# A nanobody against cobalt-precorrin-6A reductase, replacement by replacement

The nanobody covers a surface of cobalt-precorrin-6A reductase made largely of loops, with an exposed strand at one side. Charged and hydrophobic side chains lie close together here. The binder's framework runs along the strand, while its CDRs reach over the loops.

Target sequence: MHVLILGGTTEARVLAGLLHPRTRVTSSLAGRVATPRLPAGEVRIGGFGGAEGLAEWVREHAVDAVIDATHPFAERISFNAARAAATAHVPLLALRRPGWVPGDGDDWRDVGSLEEAAAALDGLGERVFLTTGRMGLAAFAGRPERFLVRSVDAPEAPMPAHTEVLLDRGPFTLDGERDLLARHRIDVLVTKDSGGAATAPKLTAAREAGIPVVVVRRPPVPEGVPTATTPDRAAEWAAERAAERARQP

Starting nanobody: QVQLQESGGGLVQAGGSLRLSCAASGTTFGIDAMGWYRQAPGKERELVASIDIGGSTNYADSVKGRFTISRDNAKNTVYLQMNSLKPEDTAVYYCAVARTTSEDGDSYITYWGQGTQVTVSS

Predicted structure:
Amino acid sequence: MHVLILGGTTEARVLAGLLHPRTRVTSSLAGRVATPRLPAGEVRIGGFGGAEGLAEWVREHAVDAVIDATHPFAERISFNAARAAATAHVPLLALRRPGWVPGDGDDWRDVGSLEEAAAALDGLGERVFLTTGRMGLAAFAGRPERFLVRSVDAPEAPMPAHTEVLLDRGPFTLDGERDLLARHRIDVLVTKDSGGAATAPKLTAAREAGIPVVVVRRPPVPEGVPTATTPDRAAEWAAERAAERARQP
Amino acid sequence: QVQLQESGGGLVQAGGSLRLSCAASGTTFGIDAMGWYRQAPGKERELVASIDIGGSTNYADSVKGRFTISRDNAKNTVYLQMNSLKPEDTAVYYCAVARTTSEDGDSYITYWGQGTQVTVSS
Repeated sequence: MHVLILGGTTEARVLAGLLHPRTRVTSSLAGRVATPRLPAGEVRIGGFGGAEGLAEWVREHAVDAVIDATHPFAERISFNAARAAATAHVPLLALRRPGWVPGDGDDWRDVGSLEEAAAALDGLGERVFLTTGRMGLAAFAGRPERFLVRSVDAPEAPMPAHTEVLLDRGPFTLDGERDLLARHRIDVLVTKDSGGAATAPKLTAAREAGIPVVVVRRPPVPEGVPTATTPDRAAEWAAERAAERARQP
Repeated sequence: QVQLQESGGGLVQAGGSLRLSCAASGTTFGIDAMGWYRQAPGKERELVASIDIGGSTNYADSVKGRFTISRDNAKNTVYLQMNSLKPEDTAVYYCAVARTTSEDGDSYITYWGQGTQVTVSS
């Protein structure tokens, strides 16, 4: 049995380690997407050439199942995977860690895009903490508020007129986030719903400070694609597909 | 952009040793994971060994006990000591480094070296 993992997440790396070597695993590492550690098993590099190219690769390499373990915001590759799997007649699973869930004391404003997040700032605050990554600041470029932009890599222009950039990859602690919010007098936080534990302290700090949070929703998983929330469940799914294939001489 | 400088490949007789090195430059942060993949003719590139910033290692079963990976965090350099080399180890060896691209630490970009040929003659 040969499983193709569309990778670039911690979940993808863990899954590759659960499957390899008993199951032949190829991890697809698209150029801008990485794993926390280098995945076990085989890797391929480069794009597929859309859904058609992905379907052809699946046929040429005798792939028996595809697991879309890409980042939740990687909408285009997930759409292409759904089309390719249907065309190549192979089963597809989406592996997605759960999103963040609001609790008591959270003041969250869910929006569907960065453009909606920018619009949601009207009347909400004047000192905005952006934690949405290096891409997409253009959505905020026309805004008059004061922005603190935290990212691992330098953000792309255009940017808001009043922008301070903080390059930081963490680790982020609750005390560190409390101090940052206070020092910069942040009154609104903007984030994507990554569901990541490493950056969850910012949400706790915002709750404690009574700061509203604009949360950008994930794109939906493509229609008809089953979802697993853990690498263990995705590995069980792959084993189930292996058992089904063994019965189909 | 991260740049990789590989060295140490070549031709060696079975039972011999080689040491590969790869230095990474062009980043303001340390490299989160470093490692080596290899690709034999007609095969996909596969993991040989990896090491994270904290020193935790992972090895392919085929090289355990013969290969040792290490890193120098101050120099952003990874080393692969290859002992007891076998003809089956013949491949192009690629340095790979992963650097985080997101605040949540779970999205990375992987950079690849140009590859160095290792040939083990019988």

Every structure is computed, and every outcome is a predicted change in binding rather than a measurement. Residues are numbered sequentially along each chain, not by an antibody scheme. Each variant is built on and compared with the reference, the best design so far.

## D32E and I53R

D32E in CDR1 with I53R in CDR2 is predicted to be neutral. The longer glutamate keeps the salt bridge to target R169 and also rests against that residue. Binder I53 only grazes R169, whereas R53 makes fuller contact but brings a like charge close, so gain and repulsion may cancel. The starting design remains the reference.

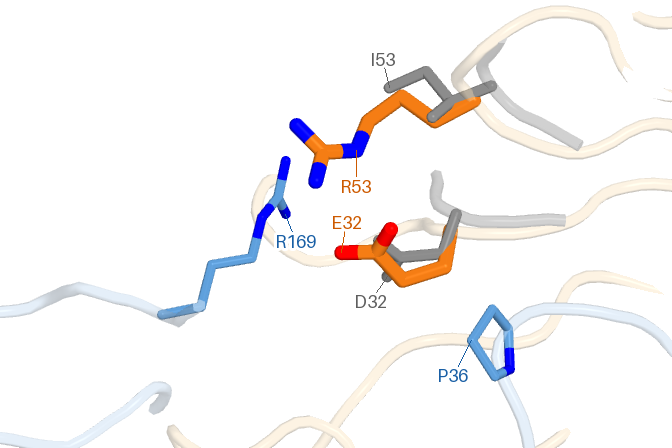
D32E and I53R beside target P36 and R169, with old side chains gray, new ones orange and target residues blue. The close-ups each come from a single predicted structure, whose polar contacts are dashed; the text goes by what most predictions agree on, which may be fewer bonds.

## D32Q and T110A

The variant with D32Q and the CDR3 replacement T110A ranks worse. It cannot be placed reliably on the target, so only the old contacts offer clues. Neutral glutamine cannot keep the salt bridge to target R169, which plausibly matters more than the light touch of binder T110 on target L38.

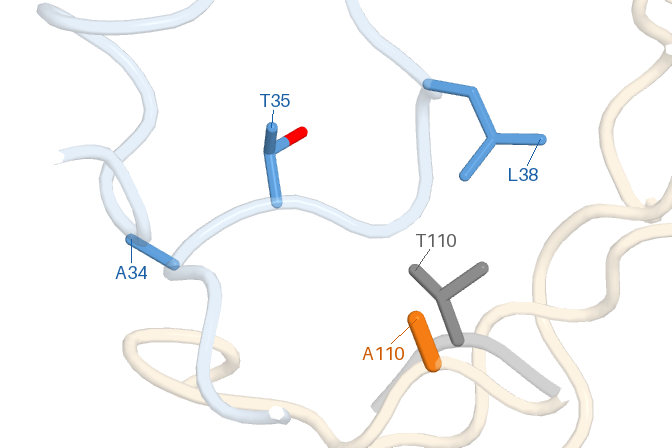
T110A with target A34, T35 and L38.

## G30E, D52N, S56R and I109F

With G30E, D52N, S56R and I109F, predicted binding is greatly reduced. The new pose is uncertain. In the reference CDR2, D52 forms a salt bridge with target R37 and S56 lies nearby, so removing the acid while adding an arginine could turn attraction into repulsion. Binder G30 skims target R169 and binder I109 leans on target R32, and added bulk at either may also contribute.

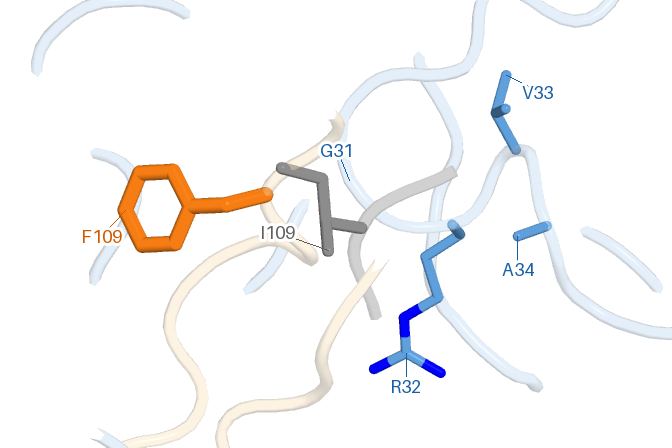
I109F with target G31, R32, V33 and A34.

## F29N, D32E, A96H and S107H

Combining F29N, D32E, A96H and S107H is predicted to be deleterious. No dependable pose emerges. F29N removes a CDR1 ring that lies against target V152 and L167 through R169, and A96H puts a larger, polar group by target L38. Both could spoil hydrophobic contacts, but their effects cannot be separated from those of D32E, which keeps its charge, or S107H, near target G8, A34 and H71.

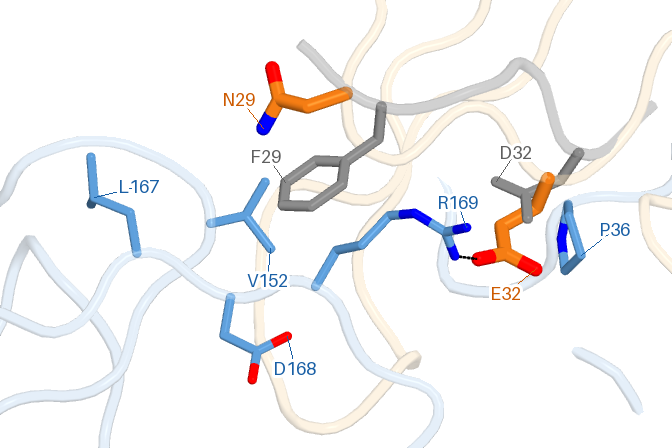
F29N and D32E with target P36, V152, L167, D168 and R169.

## D32W, A33F, S50Y and S107I

The set D32W, A33F, S50Y and S107I ranks far lower. The acid paired with target R169 is gone, and aromatic rings replace the small binder residues A33 and S50, which sit against target R37 and L38 respectively. S107I adds more bulk in CDR3. Crowding is a reasonable inference, though there is no trustworthy pose to confirm it.

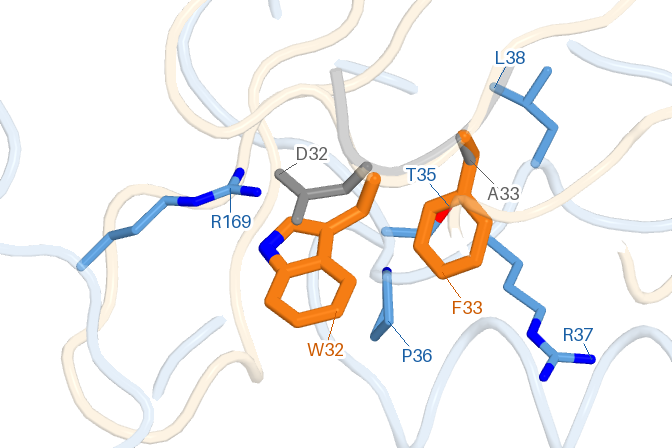
D32W and A33F, laid onto the reference pose, with target T35, P36, R37, L38 and R169.

## M34E and D106S

Predicted binding is reduced by M34E with D106S. The variant's placement is unresolved. In CDR3, D106 has a salt bridge to target R97 but also lies near the like charge of target E11, and serine gives up both interactions. Binder M34 only brushes target L38 and usually points into a nanobody's core, where a charge could disturb the fold.

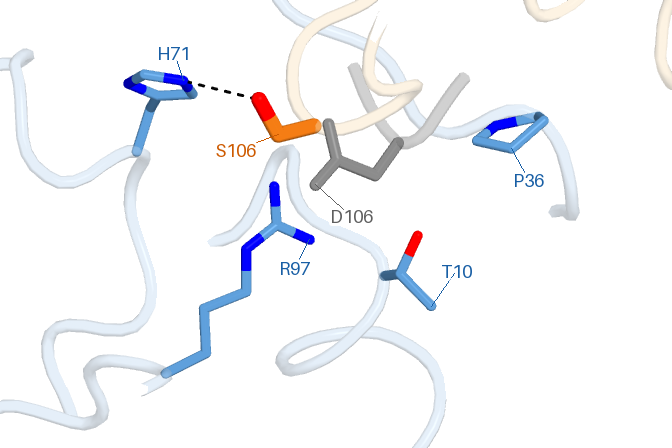
D106S with target T10, P36, H71 and R97.

## Y108V

Y108V in CDR3 leaves predicted binding essentially unchanged. The tyrosine lies over target T35 and P36 and shares a backbone hydrogen bond with target A34, while valine merely grazes target R32. The pose shifts: binder Y37 trades target L38, P39 and V43 for I45, binder E44 gains a salt bridge to target R44, and binder L47 reaches target L38. These gains may offset the losses, and the reference stands.

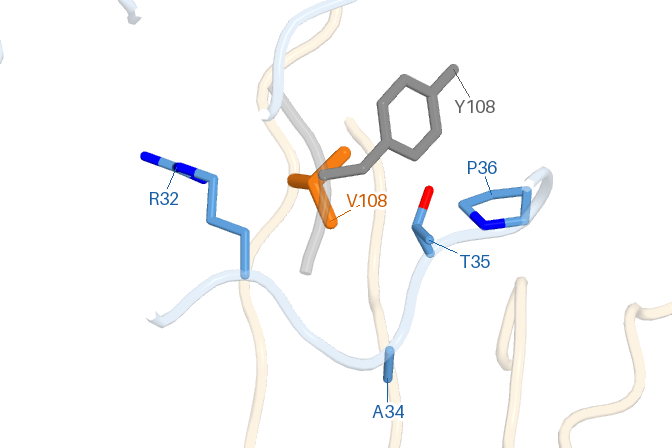
Y108V with target R32, A34, T35 and P36.

## D104Y and T110Y

The CDR3 pair D104Y and T110Y is inferior by the score. In the reference, binder D104 hydrogen-bonds to target S194 and rests on T199, while binder T110 just reaches target L38. The rings may be too large for these sites, but the model is too uncertain to show where they go.

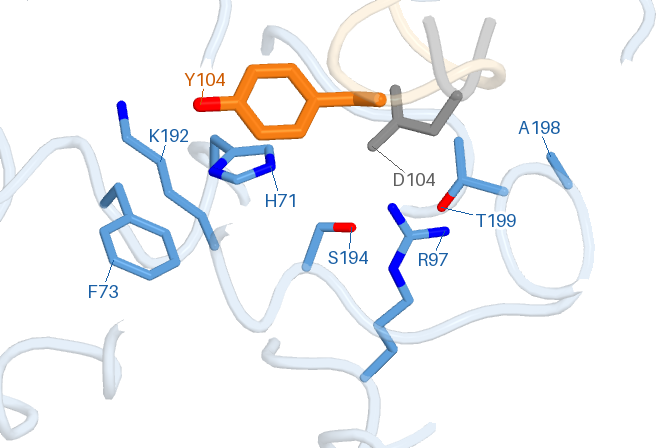
D104Y among target H71, F73, R97, K192, S194, A198 and T199.

## G35S and D106T

G35S with D106T ranks far worse. Threonine forfeits the salt bridge to target R97, and serine adds a side chain at the end of CDR1, close to target L38, where room may be scarce. Without a reliable pose, the contacts cannot explain the size of the drop.

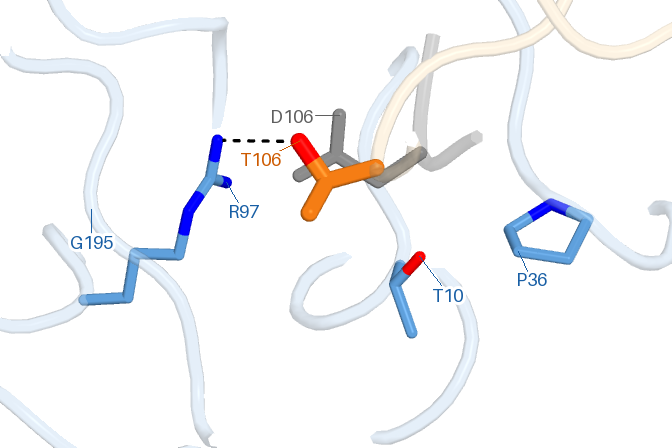
D106T with target T10, P36, R97 and G195.

## T100V

On its own, T100V in CDR3 is predicted to be neutral. Threonine rests against target R169, whereas valine makes only glancing contact with R169 and V152. Nearby, binder E103 exchanges close contact with target R150 for T199. The threonine hydroxyl appears dispensable, and the starting design is still the reference.

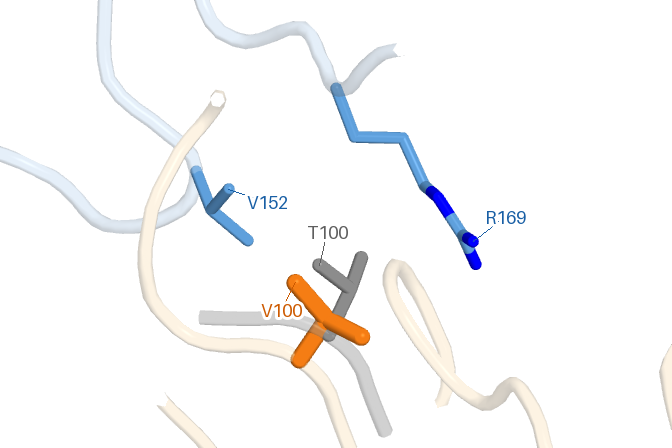
T100V with target V152 and R169.

## D106G and Y108G

With D106G and Y108G, predicted binding is improved. Binder G106 loses the salt bridge to target R97 but escapes the repulsion from E11. Binder G108 gives up the ring's contacts with target T35 and P36 yet keeps the backbone hydrogen bond to A34. Binder D104 gains a hydrogen bond to target H71, while binder E103 draws away from target T131 and R150 toward T199.

The glycines may let CDR3 settle more comfortably. Charge relief is not a sufficient explanation, since the D106S and D106T variants share it, albeit alongside other replacements. Both glycines are carried forward in the new reference.

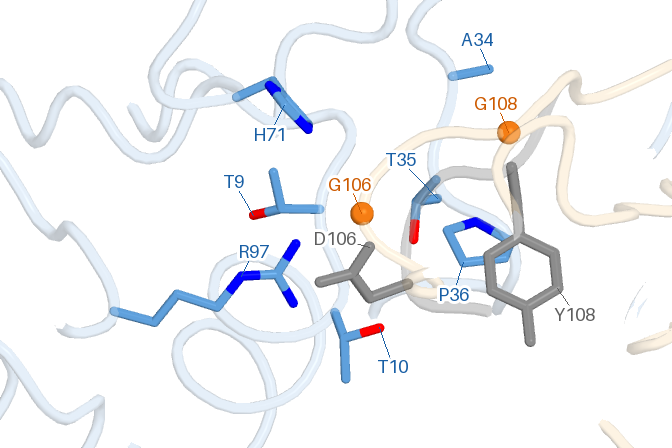
D106G and Y108G with target T9, T10, A34, T35, P36, H71 and R97.

## D32E, A96V, G105A and T110V

Adding D32E, A96V, G105A and T110V is predicted to be beneficial. Binder E32 retains the salt bridge to target R169 and now lies against both R169 and P36. Binder V96 offers target L38 a larger hydrophobic group. Binder A105 loses a backbone hydrogen bond to target T10, and binder V110 swaps a hydrogen bond to the target T35 backbone for contact with V33. Binder A33 also gains a backbone hydrogen bond with target P36.

A snugger fit from modest changes in size and polarity is a plausible reason, though no single replacement can take the credit. All four enter the reference.

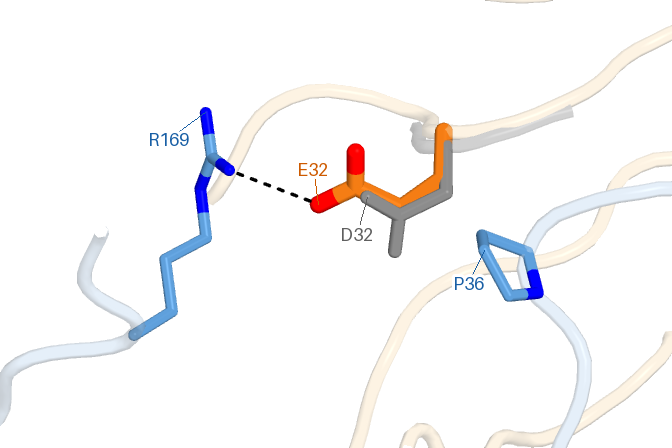
D32E with target P36 and R169.

## F29Y and S102W

F29Y with S102W ranks far lower than the new reference. Binder Y29 keeps contact with target R169 but loses V152 and L167, perhaps because its hydroxyl suits that hydrophobic patch poorly. Binder S102 only skims target V152, and W102 reaches target F172, but the neighbouring binder E103 and D104 lose their contact with target T199 and hydrogen bond to S194, respectively. New hydrogen bonds to target H61 and R97 evidently do not compensate.

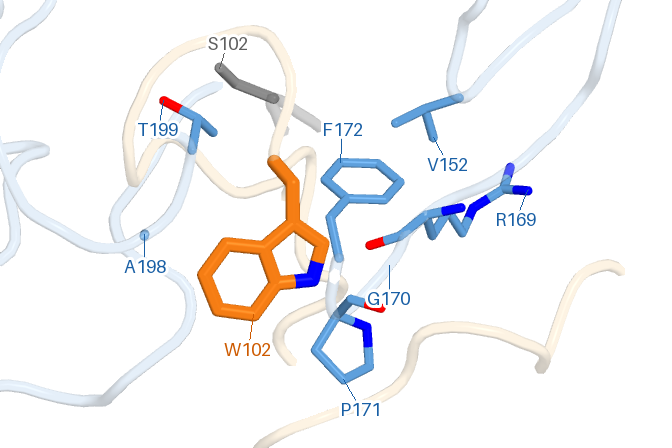
S102W with target V152, R169, G170, P171, F172, A198 and T199.

## E32D and V96A

The reversions E32D and V96A are predicted to be strongly deleterious. Binder D32 still forms the salt bridge, but neither it nor binder T100 now lies closely against target R169. Binder A96 still meets target L38, with less surface to offer. The longer side chains thus matter as a pair, probably through closer fit. Their separate shares are unknown, and D32E is neutral when tried with I53R.

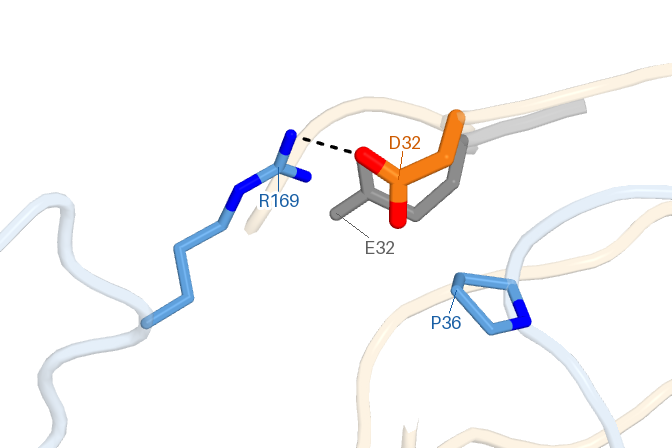
E32D with target P36 and R169.

## E32D, V96A, T101V and G108Y

Predicted binding is again sharply reduced when E32D and V96A come with T101V and G108Y. Binder V101 touches target R32 without the threonine's hydrogen bond. Binder Y108 keeps the glycine's backbone hydrogen bond, by now with target V33, and spreads over target G8 and V33 through P36. Meanwhile, the backbone bond between binder A33 and target P36 disappears. The reversions alone cause a large drop, so the lesson is that the ring's added contacts fail to rescue it.

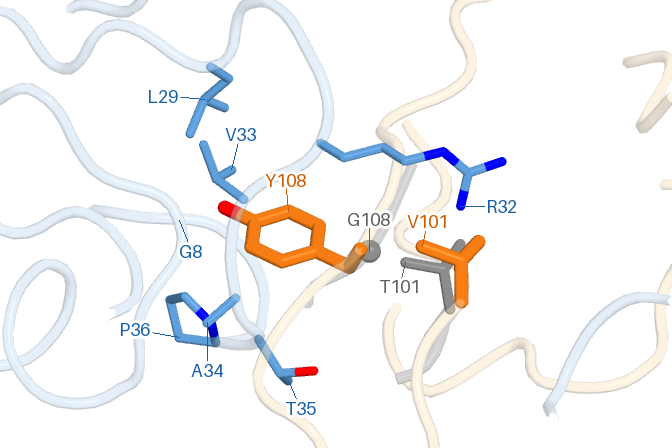
G108Y and T101V with target G8, L29 and R32 through P36.

## E103Y

The single CDR3 replacement E103Y ranks higher. The glutamate forms salt bridges with target R150 and K202 and touches F172 and T199, whereas tyrosine lies against target V152 and F172. Binder A33 and A98 gain contact with target L38, and A98 with P36, although CDR1 loses contacts with target L167 and P36.

The ring probably suits its hydrophobic neighbours, and losing the charge may cost little because binder D104 pairs with target R150 and K202 in this model. E103Y is kept.

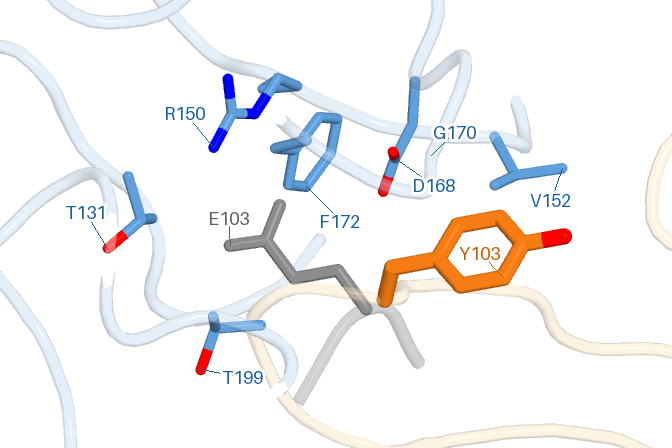
E103Y with target T131, R150, V152, D168, G170, F172 and T199.

## The final design and what the target favors

The best design carries D32E, A96V, E103Y, G105A, D106G, Y108G and T110V. It ranks far better than the start, and its interface is predicted with confidence.

Final sequence: QVQLQESGGGLVQAGGSLRLSCAASGTTFGIEAMGWYRQAPGKERELVASIDIGGSTNYADSVKGRFTISRDNAKNTVYLQMNSLKPEDTAVYYCVVARTTSYDAGSGIVYWGQGTQVTVSS

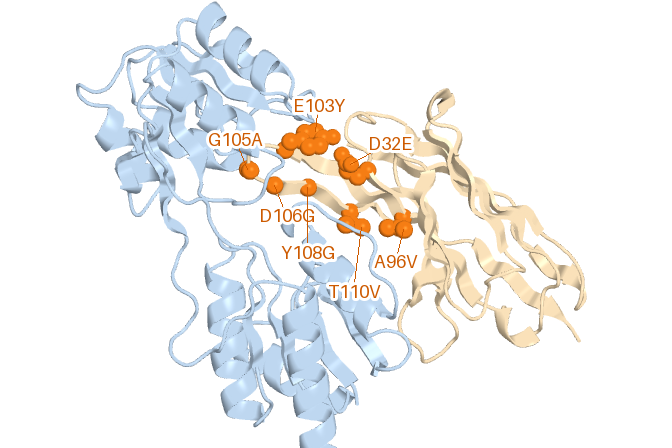
The final complex, with the target pale blue, the binder pale orange and side chains that differ from the start as orange spheres.

The predictions favor a binder that follows the target's exposed strand and surrounds target L38. Framework R45 and L47 hydrogen-bond through their backbones to target V43 and G41, and binder W112 covers target V43 and I45, though no variant tests these positions. Binder A33, Y37, S50, V96 and A98 enclose L38, mostly with compact side chains. Valine at binder position 96 with glutamate at 32 is strongly preferred to the shorter pair, even though E32 is not among the main contacts of the final model.

Around target V152 and F172, the predictions favor binder F29 and Y103, flanked by complementary charges: binder R99 for target D153, and binder D104 for target R150 and K202. Further along CDR3, the preferred combination is small residues at 105, 106 and 108, with valine at 110 against target P36.

The predictions lean against removing the acids at binder positions 32, 52 and 104, making 29 more polar, putting a charge at 34, or adding large rings at 33, 50, 102 and 110. Each of these cautions comes from a variant with several replacements, so none is established for one position alone.